# Reading the interface between a minibinder and RimP

Our target is ribosome maturation factor RimP from Prochlorococcus marinus subsp. pastoris: MDKECKSNLESLLQGVAKEFNLKIHSLDILTNQNPIIVKIIICKTNKDDITLDDCSRFNNPAISVIENSNLLNCSYVLEISSQGVSDELTSERDFKTFKGFPVNVELNQKNSQIKFLNGLLYEKSKDYLAINIKGKIKKIPFNEVLKVSLCTFKD

Our starting design is a 92-residue minibinder: GKKPYPRLFTIRDFNYPKGVKNPEPDQEPYLRDILKDFVEVDLSASEYVEEYKEILRQKPPGRVNIIEYEEDGKEYLLVRTPDGKFYLYERQ

Predicted complex (target, then binder):
Amino acid sequence: MDKECKSNLESLLQGVAKEFNLKIHSLDILTNQNPIIVKIIICKTNKDDITLDDCSRFNNPAISVIENSNLLNCSYVLEISSQGVSDELTSERDFKTFKGFPVNVELNQKNSQIKFLNGLLYEKSKDYLAINIKGKIKKIPFNEVLKVSLCTFKD
Amino acid sequence: GKKPYPRLFTIRDFNYPKGVKNPEPDQEPYLRDILKDFVEVDLSASEYVEEYKEILRQKPPGRVNIIEYEEDGKEYLLVRTPDGKFYLYERQ
Repeated sequence: MDKECKSNLESLLQGVAKEFNLKIHSLDILTNQNPIIVKIIICKTNKDDITLDDCSRFNNPAISVIENSNLLNCSYVLEISSQGVSDELTSERDFKTFKGFPVNVELNQKNSQIKFLNGLLYEKSKDYLAINIKGKIKKIPFNEVLKVSLCTFKD
Repeated sequence: GKKPYPRLFTIRDFNYPKGVKNPEPDQEPYLRDILKDFVEVDLSASEYVEEYKEILRQKPPGRVNIIEYEEDGKEYLLVRTPDGKFYLYERQ
């Protein structure tokens, strides 16, 4: 599967997620096996906990979109996992509690593409968010930060 | 108090192209790989089984569907086979 095909599939699935007030946290397609695996982690766009029913309601339209697109003409397993809604860090308590934990930082970009950074949470002040990226502390002006979330994977 | 994590769960739907014969569940390598660390248990072992059966019954028949979830620190798989039967597995 080429990068354009994956990008097209992600765009279609993001549209489905938005209809149900959900966000795709990650999409990965494991193509080196039969059946291939379309692996999606979702969360809610608000602070409510995601439920199994939310995942199920997304799941059925996601299958329809994939099949109608003709982007996948092979056997596949659709795997949809919750990330959990409580992974977002919003309060001062959250940022103190989860110091040293892996985080994903969503940044505001002028070119209409959302940029993401991954690192270990170091600290938050009124003016900046500091994260440790591969041993280097990066300070990000807080007005550029859209969202900070706990991340279950760190590379 | 400590910050609770939401229960983690995964739905898996085995989808095959139109006109492709579905393999039997015991011949599906991915299903066998998922189950390798699990042991079948009675459906009554989980309080959520009846609710989760209803979620799976709403899906098209003739496929394998799986809900993976955690209950009281135990990890479960609820599996619906193509014939509509349900099996519950617990990770060892």

Let's begin with the site. The binder's first strand pairs, backbone to backbone, with the target strand running from Tyr76 to Ser82. Alongside lies a target helix offering Leu52, Cys55 and Ile63 for hydrophobic packing, and Ser56, Asn59 and Asn60 for hydrogen bonds.

Every structure here is computed, and every effect comes from comparing predicted interfaces, with nothing measured. We compare each variant with the parent sequence, the best design so far, and keep its replacements only if it improves on that parent.

## 1. P6Y+F9N+P17I+I55Y

Within the binder, P6Y+F9N+P17I+I55Y greatly decreases predicted affinity. The parent's Phe9 nestles against target Ile50, Thr51, Leu52, Cys55 and Ser82, whereas this variant cannot be placed reliably. Losing that ring may matter, but four replacements share the result.

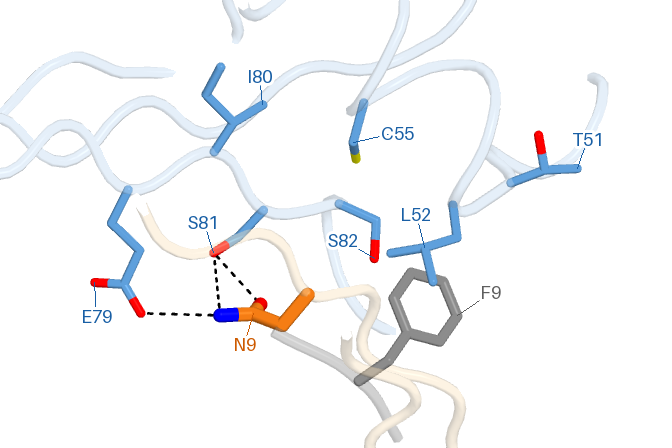
F9N near target Leu52, Cys55 and Ser82, with the old side chain gray, the new one orange and target residues blue. Each close-up shows one of several predicted models, with close polar atoms joined by dashes; the text counts only contacts that most of the models share.

## 2. F9I+N15K+P17S

All told, F9I+N15K+P17S is predicted to bind about as well as the parent. All three positions lose their packing, but the binder shifts, bringing its Pro4, Tyr5 and Arg7 against target Thr97, Arg93 and Phe98. Those contacts may compensate.

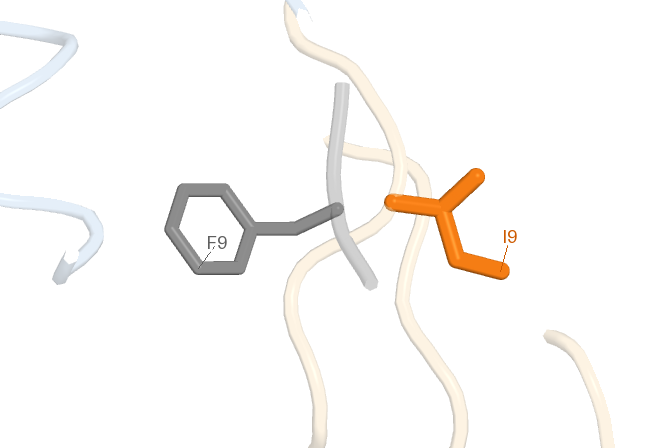
F9I, with the old binder overlaid on the new pose and no target residue near enough to draw.

## 3. L8N

Next we assess L8N, whose modelled binding is far weaker than the parent's. Binder Leu8 only grazes target Ser82 and Gln83, so contacts hardly explain why the pose becomes uncertain. Perhaps asparagine supports the strand poorly in this particular background.

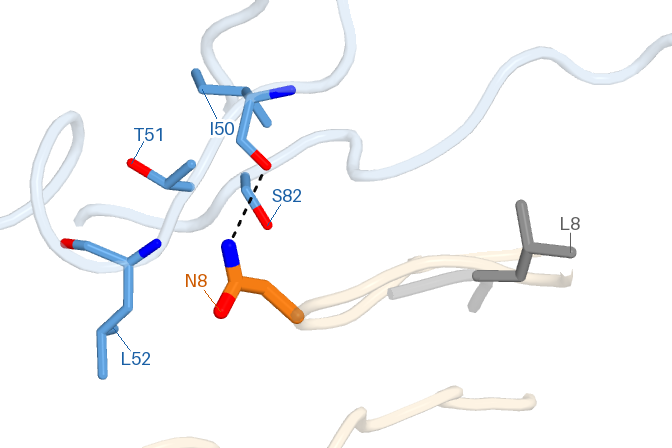
L8N in overlay, with target Ile50, Thr51, Leu52 and Ser82.

## 4. F14D

A word on F14D: predicted binding drops sharply. Binder Phe14 rests on target Val77, and with aspartate no dependable pose emerges. A short, charged side chain is probably a poor cover for that hydrophobic spot.

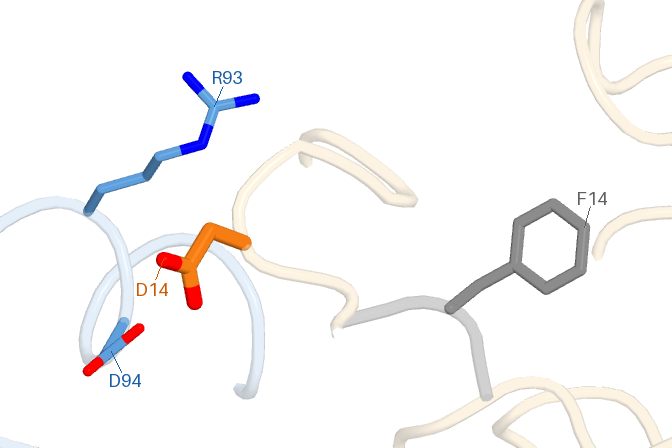
F14D in overlay, with target Arg93 and Asp94.

## 5. I11Y+R63H+I67L

We evaluate I11Y+R63H+I67L, and the prediction is strongly unfavorable. Binder Leu67 still meets target Leu52, and binder position 63 remains marginal. Binder Tyr11, however, leaves target Leu52, Cys55 and Ser56 for Asn59 as the pose shifts. Its ring may be too large for isoleucine's niche.

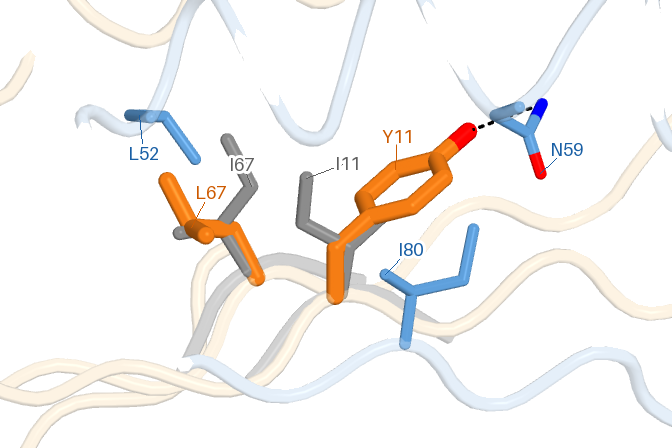
I11Y+I67L in overlay, with target Leu52, Asn59 and Ile80.

## 6. Y5L+L8V+D13L

The Y5L+L8V+D13L change probably decreases predicted affinity. Binder Leu5 gains packing against target Leu52 and Gly84, while binder Val8 stays peripheral. Binder Leu13 touches target Asn59 but loses the hydrogen bond to it, and binder Phe9 loosens. Either loss could contribute.

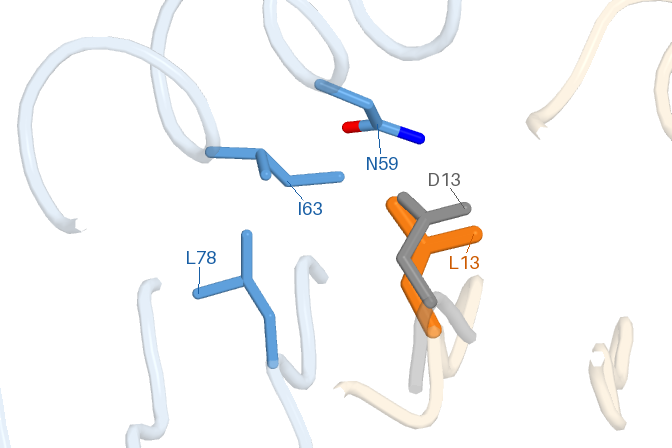
D13L with target Asn59, Ile63 and Leu78.

## 7. D13T

Overall, D13T is predicted to bind more strongly, and it becomes the parent sequence. Like aspartate, binder Thr13 hydrogen-bonds to target Asn59, touches Ile63 and pairs with Leu78. Threonine suits strands, so it may steady this one while preserving the polar contact. Binder Lys59 also gains hydrogen bonds to target Ser56.

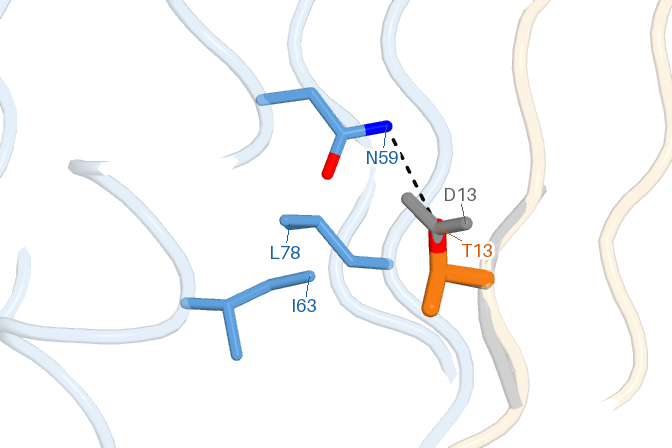
D13T in overlay, with target Asn59, Ile63 and Leu78.

## 8. Y5L+V20L+D26E

Now consider Y5L+V20L+D26E, whose computed binding is weaker than the parent's. Binder Leu5 reaches target Asp49, while the other replacements make no lasting contact. The cost may be indirect: binder Thr13 loses its hydrogen bond to target Asn59, and binder Phe9 slips from target Thr51.

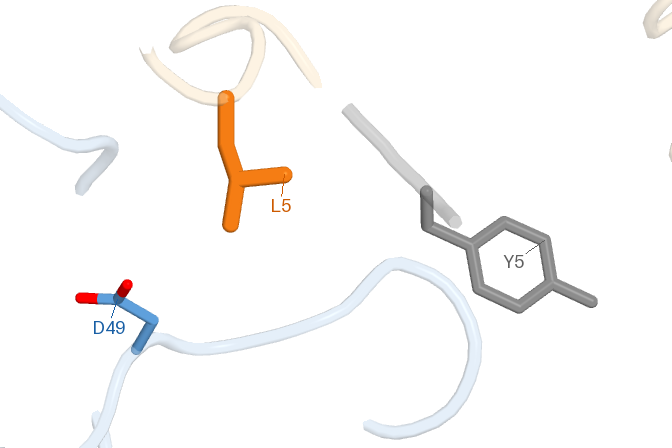
Y5L in overlay, with target Asp49.

## 9. R7L+Y52L+D72E

With R7L+Y52L+D72E, predicted binding roughly stays put. Binder position 7, previously marginal, now lies against target Gln83, Thr97 and Phe98. Meanwhile, binder positions 52 and 67 loosen from target Leu52, and binder Glu72 remains unengaged. Gains and losses plausibly cancel.

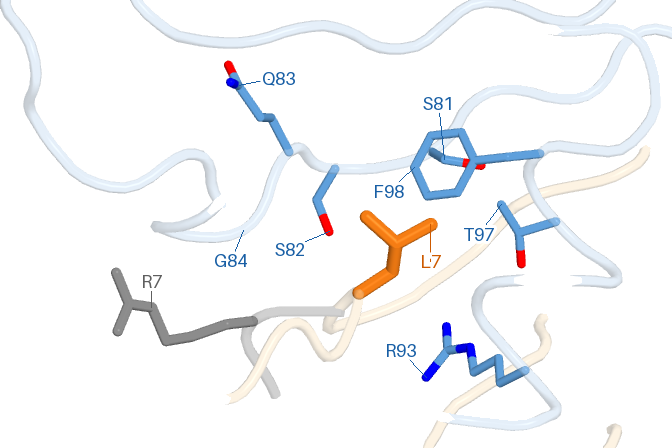
R7L in overlay, with target Gln83, Arg93, Thr97 and Phe98.

## 10. L8N+D33K+E47I+K59L

For L8N+D33K+E47I+K59L, the computed verdict is probably unfavorable. Binder Asn8 gains a hydrogen bond to the backbone of target Val85. Binder Leu59 sits against target Ser56 and Asn59, giving up lysine's hydrogen bonds to Ser56 and Asn60. The other replacements lack stable contacts, and we cannot isolate a cause.

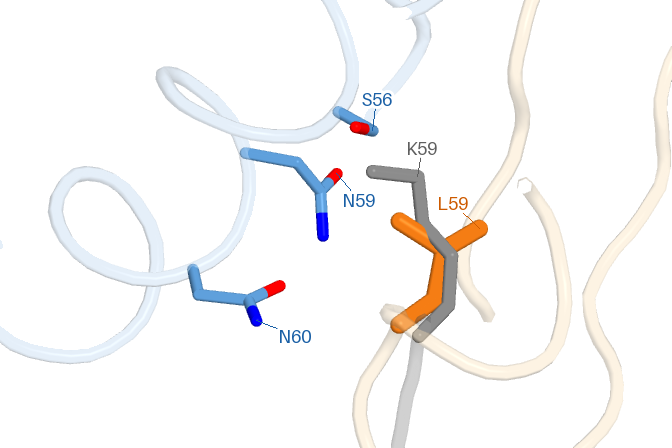
K59L with target Ser56, Asn59 and Asn60.

## 11. I11V

Within the binder, I11V slightly decreases expected affinity. Valine keeps the backbone pairing with target Ile80 but loses the packing against Leu52, Cys55 and Ser56. One carbon smaller, it seems to fall just short of the helix.

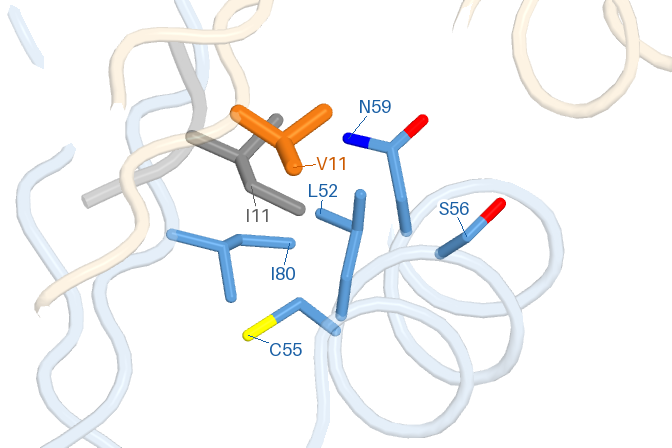
I11V with target Leu52, Cys55, Ser56 and Ile80.

## 12. L8N+D26E+E47I+K59L

All told, L8N+D26E+E47I+K59L is predicted to bind more strongly, and all four replacements enter the parent sequence. Binder Leu59 again gives up hydrogen bonds and lies against target Ser56 and Asn59. This time, binder Pro60 settles onto target Asn60 and Ile63, and binder Phe9 regains target Ile50.

Compared with variant 10, we have D26E in place of D33K. Neither position holds the target, so direct contacts don't explain the reversal. Notice too that L8N, so costly alone earlier, is tolerated in this company.

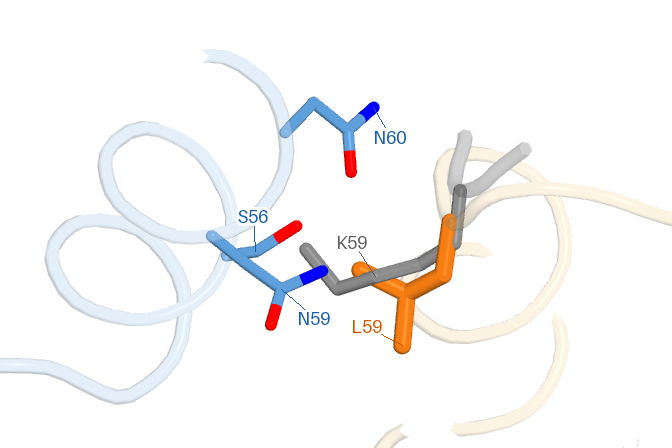
K59L in overlay, with target Ser56, Asn59 and Asn60.

## 13. Y52W+Q58H+P60Y

Here we assess Y52W+Q58H+P60Y, and its modelled binding is on par with the parent's. Binder Trp52 and His58 preserve contacts with target Leu52 and Asn60, respectively. Binder Tyr60 adds hydrogen bonds to target Asn60, perhaps offset by binder Ile55 leaving target Leu52.

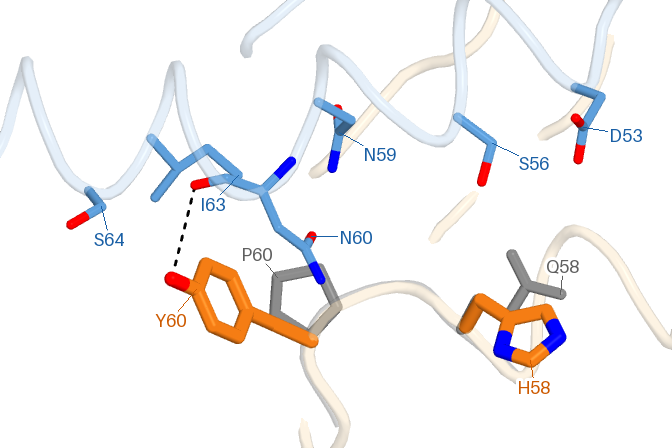
Q58H+P60Y with target Ser56, Asn59, Asn60 and Ile63.

## 14. N8E+F9P+N15D

On to N8E+F9P+N15D: predicted binding goes down. The pose shifts, with binder Glu8 against target Ser82 and Val85. Binder Pro9, lacking a backbone NH, loses the strand pairing and retains only target Leu52. Binder Asp15 loses target Tyr76 and approaches the like-charged Glu67. Both ends of the strand probably suffer.

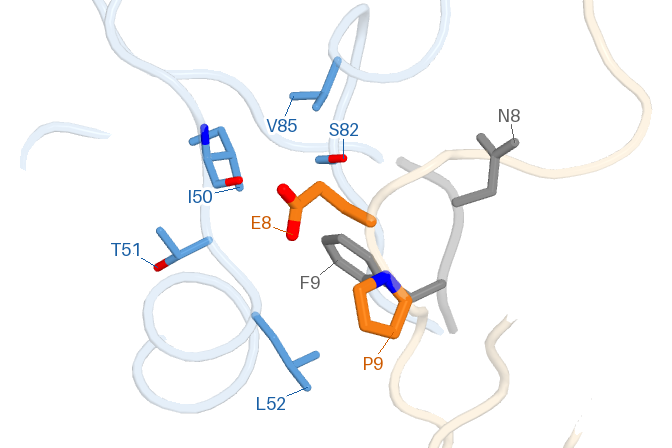
N8E+F9P in overlay, with target Leu52, Ser82 and Val85.

## 15. Y30F

We evaluate Y30F, and the prediction is unfavorable. Either ring covers target Pro35, Ile37 and Val77, so packing offers no explanation. The hydroxyl may matter: binder Tyr30 hydrogen-bonds to target Glu79 in the starting design, though that bond isn't seen in this parent.

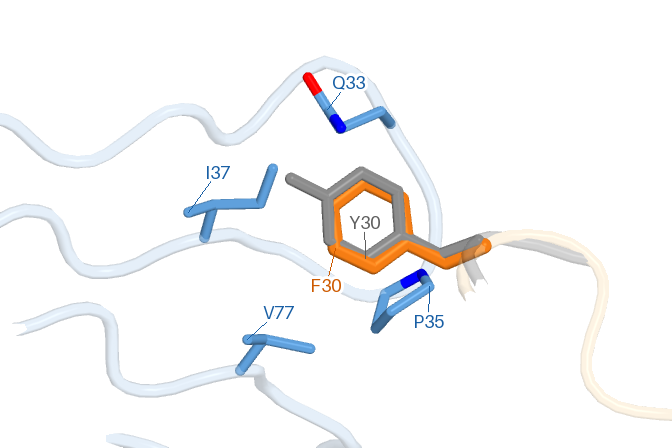
Y30F in overlay, with target Pro35, Ile37 and Val77.

## 16. V20L+D33K+Y52I

The V20L+D33K+Y52I change slightly increases predicted affinity, giving us a new parent sequence. Binder Ile52 meets target Leu52 as tyrosine does, and the other replacements have no persistent partner. Elsewhere, binder Arg7 gains a salt bridge to target Asp49, and binder Asp72 engages target Thr152. The benefit may be indirect.

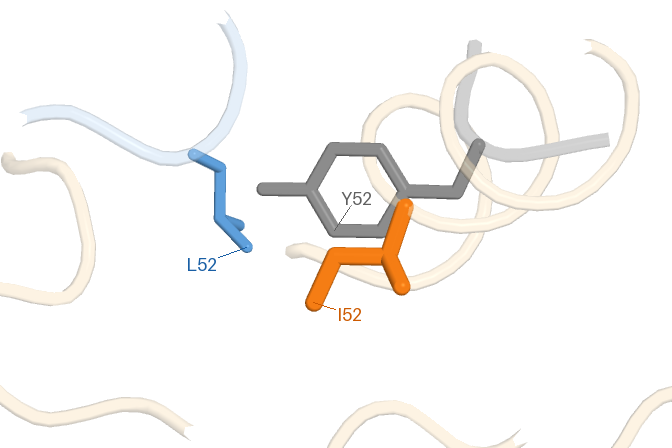
Y52I with target Leu52.

## 17. N8Y+F9L+T10S

Taken as a whole, N8Y+F9L+T10S is expected to bind more weakly. Binder Tyr8 takes over target Leu52 and Cys55, while binder Leu9 and Ser10 lose their hydrogen bonds to target Ser82 and Ser81. The relocated ring apparently cannot make up for a loosened strand.

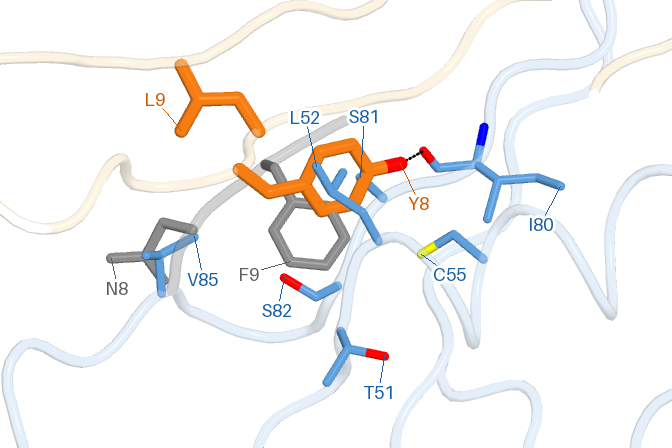
N8Y+F9L with target Leu52, Cys55, Ile80 and Ser82.

## 18. G1V+I11R+R12F+N15M

We turn to G1V+I11R+R12F+N15M, whose predicted binding is far weaker than the parent's. The pose changes: binder Phe12 and Met15 pair with new partners, target Ser81 and Leu78, and binder Val1 stays free. The salt bridge from binder Arg12 to target Glu79 disappears, and binder Arg11 lands near positively charged target Lys39. Exchanging hydrophobic and charged positions likely upsets the strand's register.

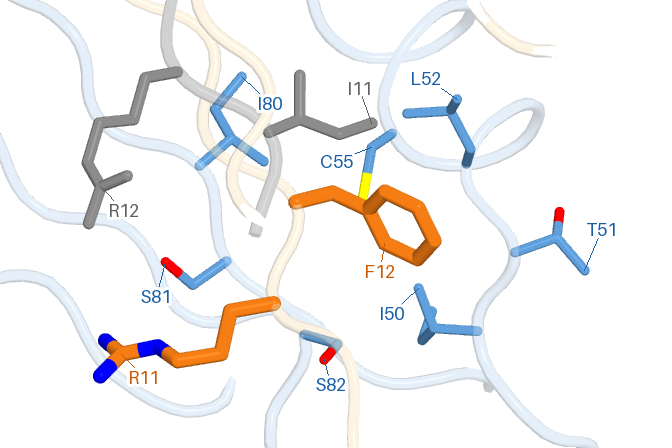
I11R+R12F in overlay, with target Thr51, Leu52, Cys55 and Ser81.

## 19. R7P

As for R7P, computed binding goes down. Proline keeps a backbone hydrogen bond to target Ser82. It loses arginine's salt bridge to target Asp49, hydrogen bond to Ser86, and packing against Val85, Phe98 and Leu150. In this parent, a long side chain appears useful.

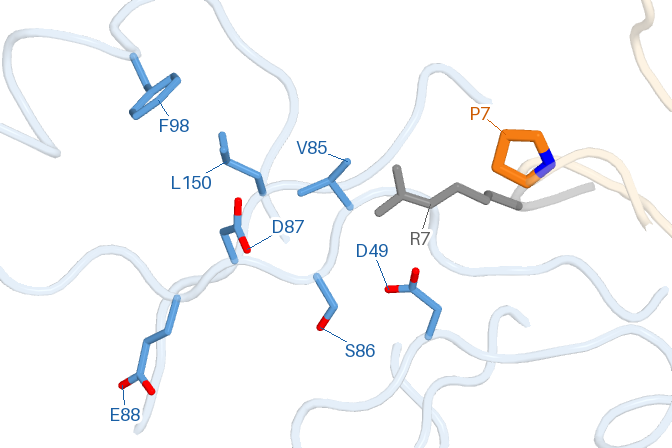
R7P in overlay, with target Asp49, Val85, Ser86, Phe98 and Leu150.

## What RimP asks of a binder

Our best design is variant 16, predicted to bind far better than the start. It carries L8N+D13T+V20L+D26E+D33K+E47I+Y52I+K59L.

Here is its sequence: GKKPYPRNFTIRTFNYPKGLKNPEPEQEPYLRKILKDFVEVDLSASIYVEEIKEILRQLPPGRVNIIEYEEDGKEYLLVRTPDGKFYLYERQ

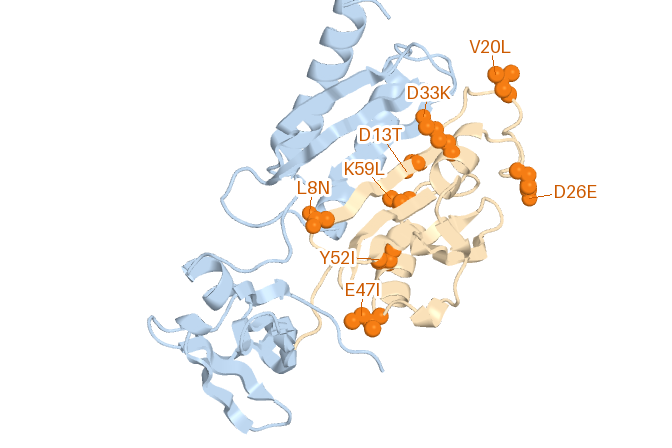
The final complex, with the target pale blue, the binder pale orange and side chains that differ from the start as orange spheres.

So what should we take away? The predictions favor a binder strand paired in register with the target's Tyr76 to Ser82 stretch. Facing the target helix, they favor binder Phe9 and Ile11 against target Leu52 and Cys55, and a small, polar Thr13 beside target Asn59. D13T is our only improvement traceable to a single replacement. On the other face, they favor binder Arg12 beside target Glu79, with aromatic binder Phe14 and Tyr30 covering target Val77.

The edges look more permissive. Binder position 52 accepts several hydrophobic side chains, position 7 accommodates arginine or leucine, and the fate of Asn8 and Leu59 depends on context.

The predictions argue against proline at binder position 7, aspartate at 14 and removing the Tyr30 hydroxyl. They mildly disfavor shrinking Ile11. From combined replacements, they also caution against a bulky or charged residue at 11, and against replacing Phe9, whose loss is tolerated only in a shifted pose with new contacts elsewhere.